Side-chain replacements in a minibinder against a bacterial DUF3127 protein

The target was a bacterial DUF3127 domain-containing protein.

Target sequence: MSQFSSIIEVLAVENEERTSKRTGNKFTHFAARCVLRNDKNEVVTVGTLRSDQIIPELRDQVKTGLFAATFSLRVADWGDSKGDIVSVLTGFTPAAARVPQQPKAAA

Starting binder sequence: SEMERLFEIARSYLEEPDADAQRELESFLYEHMPGSPFYAEYRELRREYAGGEALRIIAERILAAA

The predicted pose of the binder on its target:
Amino acid sequence: MSQFSSIIEVLAVENEERTSKRTGNKFTHFAARCVLRNDKNEVVTVGTLRSDQIIPELRDQVKTGLFAATFSLRVADWGDSKGDIVSVLTGFTPAAARVPQQPKAAA
Amino acid sequence: SEMERLFEIARSYLEEPDADAQRELESFLYEHMPGSPFYAEYRELRREYAGGEALRIIAERILAAA
């Protein structure tokens, strides 16, 4: 099975109640705004993790901070994303604190 | 009723599976039926399947139980 690890920084977690346009039912919109960082705290990429990209056991553990994350690669076999390679968060542990890259005042 | 809503949401997902329908079904199970066998099976499936496929399987089980 293919798994890989990366350091992520979760900047914000959204848990907003929404109303479905299709059915009128209320549901929770979950989104975690993330920056993926390497071991040197350099930004690798930015993105959003949604509930279908996180195994359910971890959903309540996602909060702001720096974490060592484990991802599994899957192929989406159904729905709008059929055929896409997607990453699913399967592990999530606090990373040891590292000195954040300090913003330098532009000279 | 909640069961009537669950059937409607599951049926809608299977007929027109888009991201909003997927989110709605998942959220309904999480918010309203977290102790149900449907949600328990969904959690197990998510270890092997992408969320959309796991929810397809669960939606089919929901409708079969009707």
């Amino acid at each position: 099975m293919s798994q890989f690890s990366s350091i992520i920084e979760v900047l914000a977690v959204e848990n907003e109640e929404r109303t479905s346009k299709r059915t009128g039912n209320k549901f929770t919109h979950f989104a975690a705004r993330c920056v993926l960082r390497n071991d040197k705290n350099e930004v690798v990429t930015v993105g959003t993790l949604r509930s279908d990209q996180i195994i359910p056991e971890l959903r309540d553990q996602v909060k702001t901070g720096l974490f060592a994350a484990t991802f599994s690669l899957r192929v989406a076999d159904w729905g709008d994303s059929k055929g896409d390679i997607v990453s699913v968060l399967t592990g999530f542990t606090p990373a040891a604190a590292r000195v954040p890259q300090q913003p330098k005042a532009a000279a | 009723s909640e069961m009537e809503r669950l059937f409607e949401i599951a049926r809608s997902y299977l007929e027109e599976p888009d991201a909003d329908a997927q989110r709605e079904l998942e959220s309904f199970l999480y918010e309203h039926m977290p102790g149900s066998p449907f949600y328990a099976e969904y959690r197990e499936l998510r270890r092997e399947y992408a969320g959309g496929e796991a929810l397809r399987i669960i939606a089919e089980r929901i409708l079969a139980a009707a």

All structures and binding effects described here were computed, not measured.

1. The replacement p.Arg23Tyr changed a binder helix 2 arginine that lay against target Phe27 and near the like charge of target Arg50. Predicted binding was about the same, and the starting design remained the running best. Tyr23 rested against target His29, Arg50 and Asp52, so any relief of repulsion may have been offset by losing the Phe27 contact.

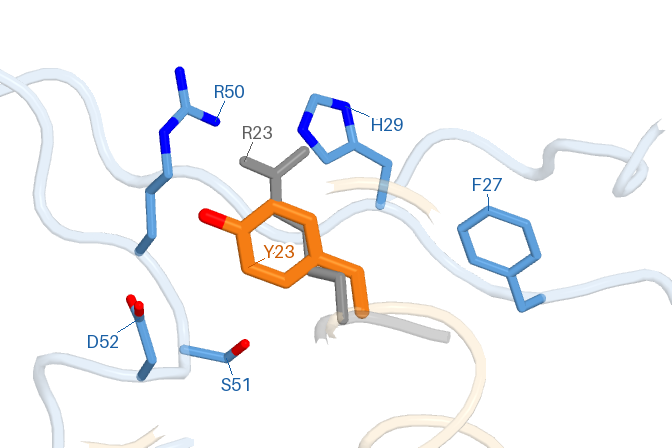
The p.Arg23Tyr site with target Phe27, His29, Arg50 and Asp52, showing the old side chain in gray, the new in orange and target residues in blue. Here and below, any dashes link polar atoms that lie close in one sampled model; the text counts only contacts that most of the models share.

2. Three helix 2 positions changed in p.Ala21Tyr/p.Arg23Ile/p.Tyr30Asp. Binder Ala21 had grazed target Arg22, Arg23 had contacted target Phe27, and Tyr30 had lain against target Arg59 while hydrogen-bonding to target Asp60. The variant was predicted to impair binding. The model could not place it reliably, and no single replacement could be blamed.

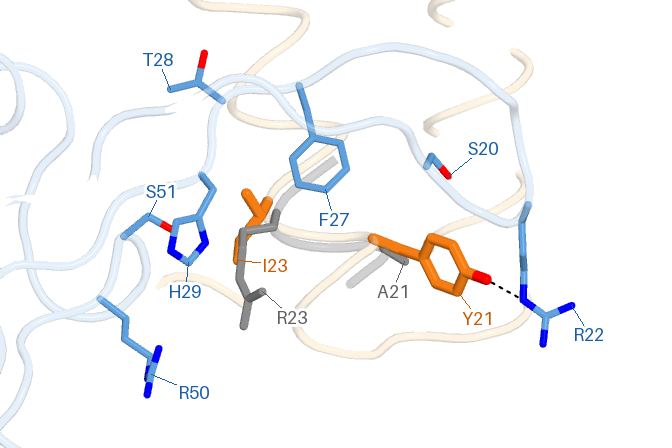
The p.Arg23Ile and p.Ala21Tyr sites with target Arg22, Phe27 and Arg50.

3. In p.Asp18Ala/p.Glu26Arg, the binder's loop aspartate had formed a salt bridge with target Arg22, and its helix 2 glutamate had hydrogen-bonded to target Ser51. Predicted affinity fell, and no dependable bound structure emerged. Removing acidic groups near target arginines may have weakened charge complementarity.

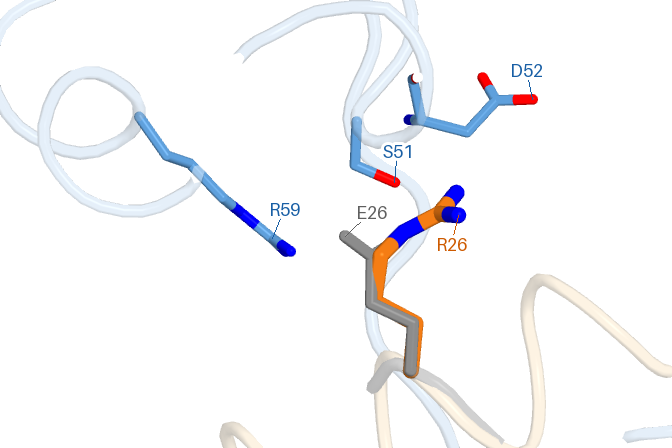
The p.Glu26Arg site, laid onto the earlier design's pose, with target Ser51, Asp52 and Arg59.

4. The single replacement p.Glu26Gln put an amide in place of the carboxylate that contacted target Ser51. This variant was expected to be a weaker binder. Its placement was uncertain, but because glutamine keeps roughly glutamate's size, the negative charge probably mattered.

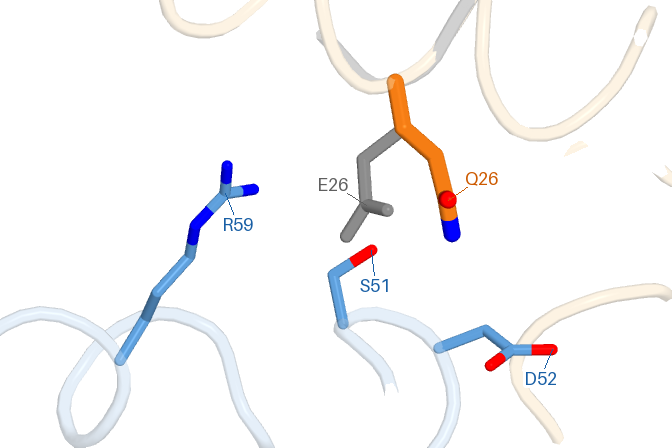
The p.Glu26Gln site, laid onto the earlier design's pose, with target Ser51, Asp52 and Arg59.

5. In binder helix 3, p.Arg43Asn shortened a side chain that leaned on target Pro56. By the model, the variant was less likely to bind. No reliable contacts could be read, though asparagine may have been too short and polar to cover the proline ring as arginine's aliphatic stem could.

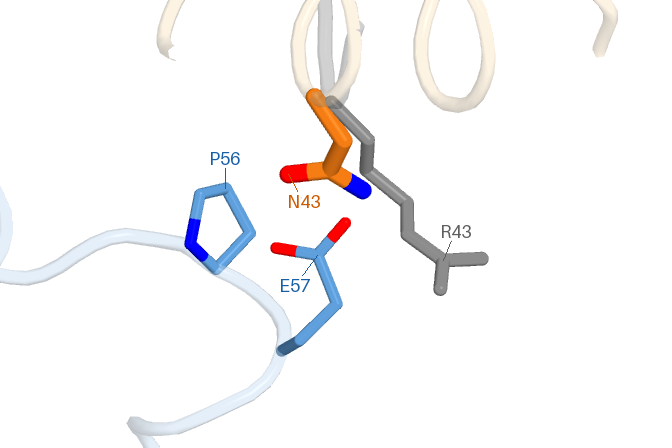
The p.Arg43Asn site, laid onto the earlier design's pose, with target Pro56 and Glu57.

6. Also in helix 3, p.Arg46Met replaced an arginine that hydrogen-bonded to the backbone of target Asp52 and Ile54 and lay against target Asp52 and Pro56. Predicted affinity rose sharply, and the variant became the running best. Met46 nestled against target Ile55 and Pro56 and kept the hydrogen bond from its own backbone to target Arg74. Binder Arg23 gained packing with target Arg50 and a salt bridge to target Asp52, while binder Glu26 gained a salt bridge to target Arg59. Methionine probably suited this nonpolar patch better, and may have freed the target's Asp52 to pair with helix 2.

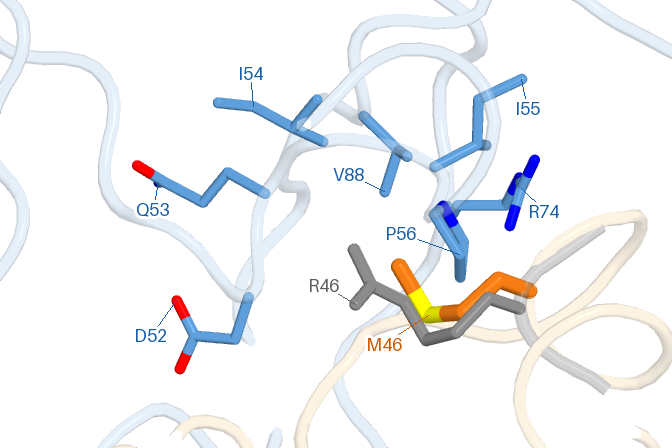
The p.Arg46Met site with target Asp52, Ile54, Ile55, Pro56 and Arg74.

7. The pair p.Glu8Gln/p.Arg23Tyr altered a helix 1 glutamate that only brushed target Thr23 and the arginine now paired with target Asp52. It was predicted to impair binding. Gln8 hydrogen-bonded to target Asn25 and the Thr23 backbone, and Tyr23 met target Phe27, His29 and Arg50. The salt bridge disappeared, as did the packing of binder Glu26 and Ser27 against target Ser51 and Phe27, respectively. These losses may have outweighed the gains, but the variant did not separate the two replacements.

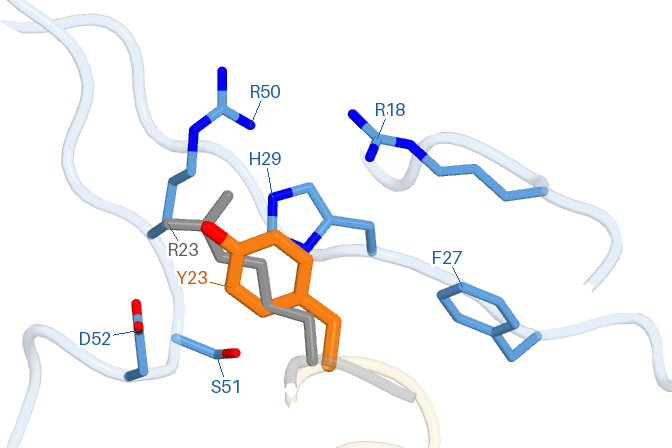
The p.Arg23Tyr site with target Phe27, His29, Arg50 and Asp52.

8. With p.Tyr30Ile, helix 2 exchanged the tyrosine that lay across target Arg59 and Asp60, hydrogen-bonding to the latter, for a branched aliphatic residue. The variant was far less likely to bind, by the model, and could not be positioned with confidence. Isoleucine lacks the flat ring and hydroxyl that probably suited this charged surface.

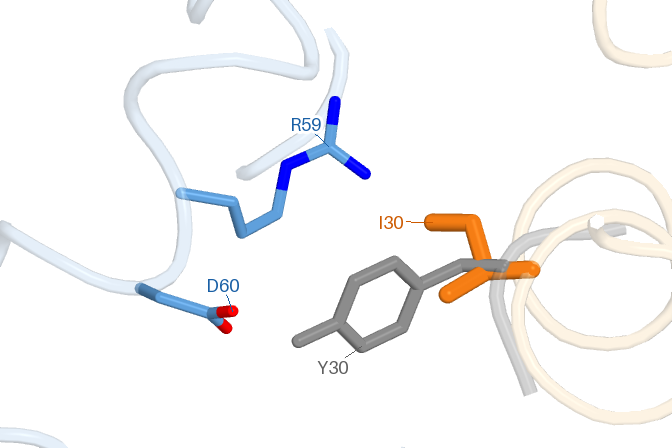
The p.Tyr30Ile site with target Arg59 and Asp60.

9. The variant p.Arg5Leu/p.Tyr49Asp/p.Leu55Arg spanned binder helix 1, a loop and helix 4. Arg5 had hydrogen-bonded to target Asn25, the Tyr49 backbone had bonded to target Arg74, and Leu55 had scarcely reached target Asp52. Predicted affinity fell steeply, with no trustworthy complex. Putting charges in place of two large hydrophobic residues might have disturbed the binder's own packing, but the cause remained unresolved.

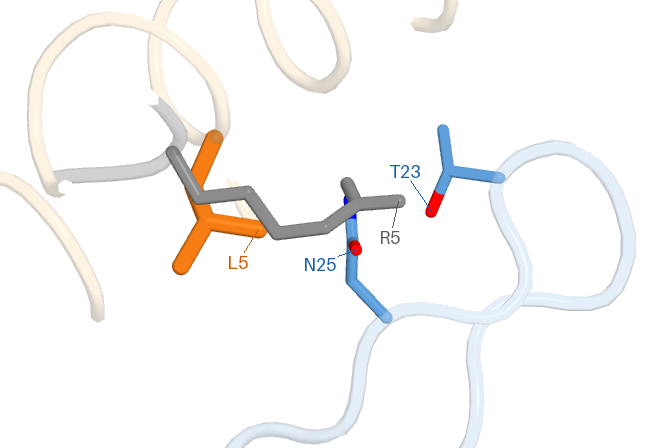
The p.Arg5Leu site with target Thr23 and Asn25.

10. On its own, p.Glu8Gln neutralized the helix 1 glutamate at the edge of target Thr23. A weaker binder was expected. Gln8 again contacted target Thr23 and hydrogen-bonded to its backbone and to target Asn25, so the contacts did not explain the decline. The result also meant that the loss in variant 7 could not simply be assigned to binder Tyr23.

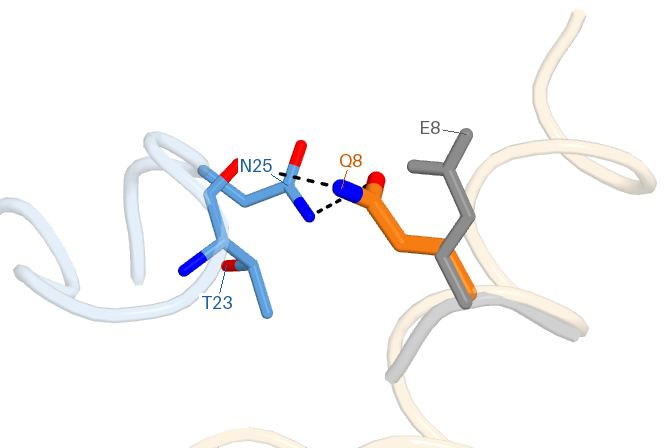
The p.Glu8Gln site with target Thr23 and Asn25.

11. In p.Asp18Asn/p.Gln22Val/p.Ser27Met, binder Asp18 had paired with target Arg22, while in helix 2 Gln22 had hydrogen-bonded to target Asp52, and Ser27 had touched target Phe27 and bonded to the target Thr28 backbone. The combination was predicted to impair binding severely, and its bound arrangement was uncertain. Giving up several polar interactions together was a plausible cause, as was crowding by methionine.

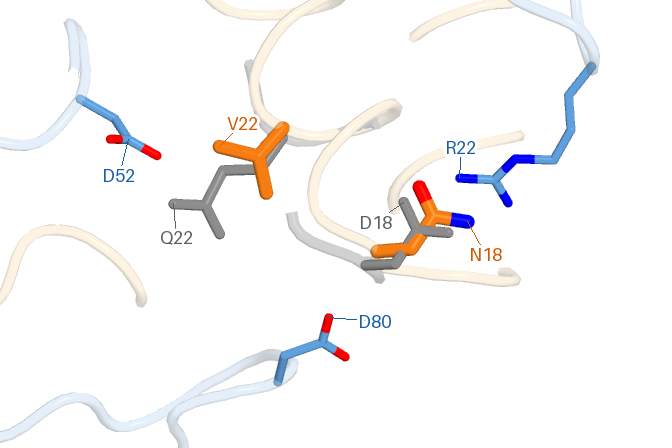
The p.Asp18Asn and p.Gln22Val sites, laid onto the earlier design's pose, with target Arg22, Asp52 and Asp80.

12. The pair p.Gln22Leu/p.Glu53Ser replaced the glutamine bonded to target Asp52 and a helix 4 glutamate pressed against the like charge of target Asp77. The variant was expected to be a stronger binder and became the running best. Leu22 still touched target Asp52, Ser53 hydrogen-bonded to the side chain and backbone of target Asp77, and binder Arg56 formed a salt bridge with that aspartate. Hydrogen bonds from binder Tyr13 to target Trp78 and from binder Ala19 to target Asp80 were lost. Relief of repulsion was a likely contributor, although neither replacement was tested alone.

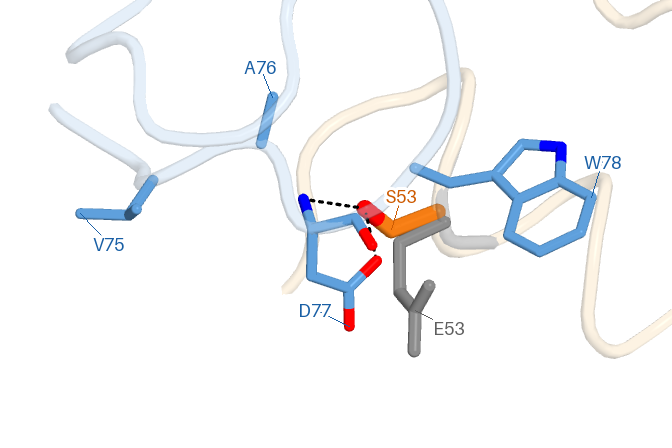
The p.Glu53Ser site with target Ala76, Asp77 and Trp78.

13. With p.Leu22Gln/p.Arg23Tyr/p.Arg43Val, two binder residues contacting target Asp52 changed, along with the arginine lying over target Pro56 and Glu57. Predicted affinity fell. Gln22 regained its hydrogen bond, Tyr23 bonded to target Arg50 but could not form the salt bridge, and Val43 reached only target Pro56. New contacts appeared at target Gly79 and Asp80, while binder Tyr39 and Met46 lost their packing against target Pro56 and Ile55, respectively. Poorer coverage of that nonpolar patch may have contributed.

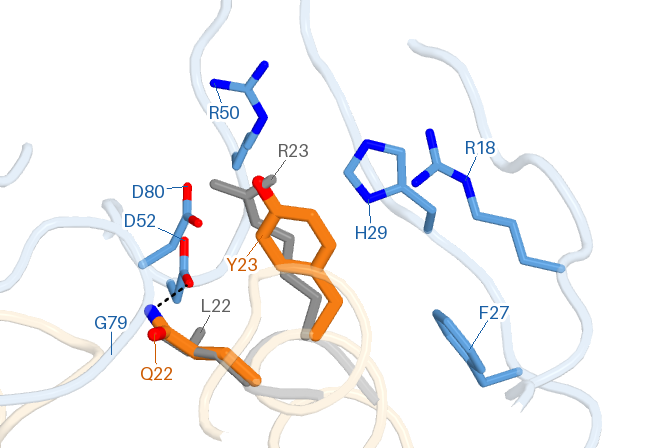
The p.Arg23Tyr and p.Leu22Gln sites with target Phe27, His29, Arg50 and Asp52.

14. The replacement p.Ala50Thr enlarged a binder loop residue that sat against target Ala76. By the model, binding became less likely. Thr50 touched target Arg74 and Val86 as well as Ala76, so lost contacts were not the explanation. Its branched, partly polar side chain may have fitted the site less comfortably than a methyl group.

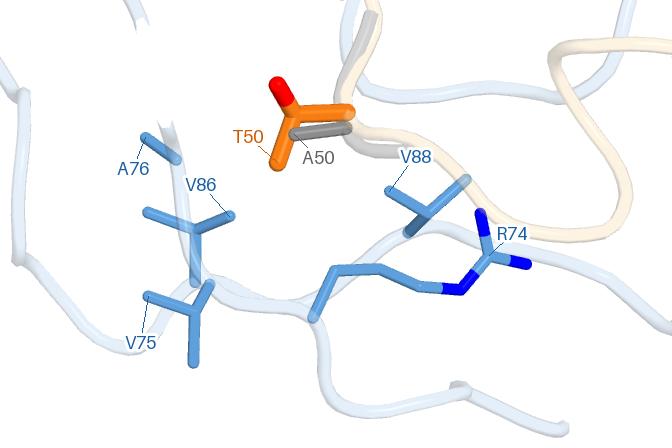
The p.Ala50Thr site with target Arg74, Ala76 and Val86.

15. In p.Glu31Asp/p.Ser53Asp, the helix 2 glutamate had hydrogen-bonded to target Thr28 and the helix 4 serine to target Asp77. Predicted affinity was essentially unchanged, and the running best stayed. Asp31 kept its bond, and Asp53 bonded to the backbone of target Asp77 and Trp78, while binder Arg56 lost its salt bridge. The backbone bonds may have compensated for returning a negative charge to this site.

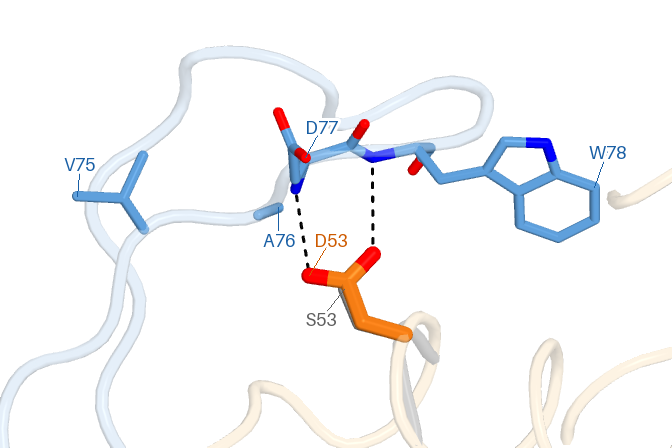
The p.Ser53Asp site with target Ala76, Asp77 and Trp78.

16. The pair p.Ile9Ser/p.Glu16Tyr changed a helix 1 isoleucine that skimmed target Thr23 and Asn25 and a loop glutamate that formed a salt bridge with target Arg22. The variant was about as likely to bind, by the model, and was not carried forward. Ser9 hydrogen-bonded to target Asn25, and Tyr16 kept the packing and backbone bond with target Arg22. Further bonds to target Asn25 and a salt bridge from binder Arg43 to target Glu57 may have balanced the lost charge pair.

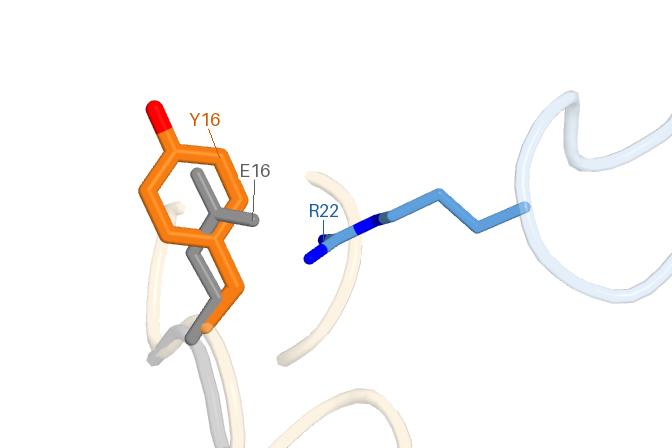
The p.Glu16Tyr site with target Arg22.

17. The variant p.Tyr13Phe/p.Leu22Gln/p.Arg43Leu altered binder residues lying against target Trp78, Asp52, and Pro56 with Glu57, respectively. It was expected to be a much weaker binder. With no dependable structure, the cause stayed open, although every variant that replaced binder Arg43 had now lowered predicted affinity.

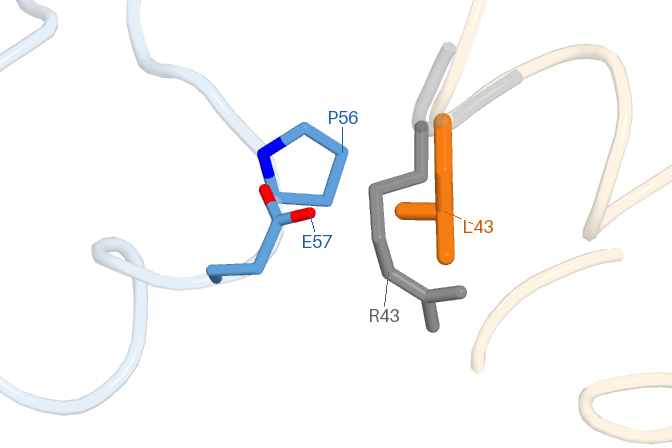
The p.Arg43Leu site with target Pro56 and Glu57.

18. In p.Arg5Ile/p.Glu8Gln/p.Glu48Thr, binder Arg5 had hydrogen-bonded to target Asn25, Glu8 had brushed target Thr23 and Asn25, and Glu48 in helix 3 had just reached target Arg74. The variant was predicted to improve binding and became the running best. Ile5 and Thr48 made only glancing contacts, while Gln8 bonded to target Asn25 and the Thr23 backbone. Those same bonds had accompanied a decline in variant 10, so the value of Gln8 apparently depended on its surroundings. Removing binder Arg5 may have ended competition for target Asn25, but this was not isolated.

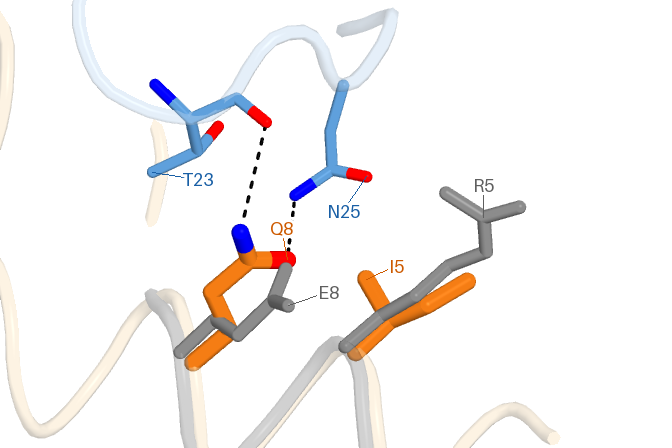
The p.Glu8Gln and p.Arg5Ile sites with target Thr23 and Asn25.

The best design overall was variant 18, which carried p.Arg5Ile/p.Glu8Gln/p.Gln22Leu/p.Arg46Met/p.Glu48Thr/p.Glu53Ser. It was expected to be a far stronger binder than the starting design, and its interface was modelled with confidence.

Final binder sequence: SEMEILFQIARSYLEEPDADALRELESFLYEHMPGSPFYAEYRELMRTYAGGSALRIIAERILAAA

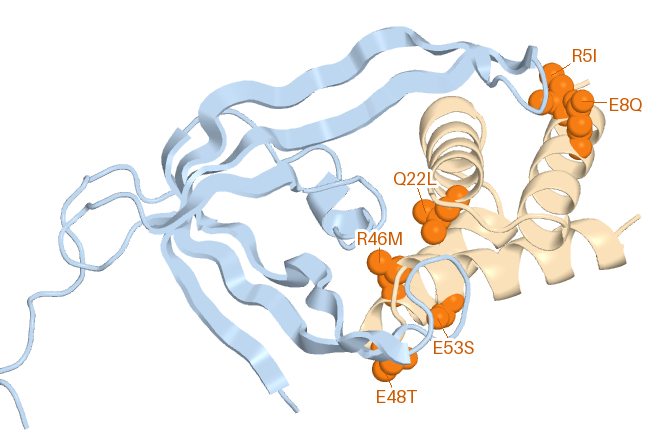
The whole final complex, with the target in pale blue, the binder in pale orange and side chains that differ from the start as orange spheres.

The predictions most clearly favored a flexible nonpolar side chain, methionine, at binder position 46 against target Ile55 and Pro56, with the long Arg43 kept beside it. Along binder helix 2, they favored an acid at 26 near target Ser51 and Arg59, and tyrosine at 30 against that arginine. Binder Arg23 paired with target Asp52, and tyrosine there brought no predicted gain. Small residues suited the surface around target Ala76 and Asp77: alanine at binder 50, and serine at 53, which arrived together with Leu22.

Binder Glu16 and Asp18 both paired with target Arg22. Losing the first charge was tolerated, whereas both variants lacking the second fared worse, although all carried other replacements. Binder Glu24, Ser27 and Glu31 supplied hydrogen bonds between target Ser20 and Thr28, and binder Tyr13, Pro17 and Arg56 lay against target Trp78, but none was tested alone.

The predictions disfavored neutralizing binder Glu26, replacing the Tyr30 ring, shortening Arg43 and enlarging Ala50 to threonine. They favored Gln8 only in combination, and added contacts alone did not reliably raise predicted affinity.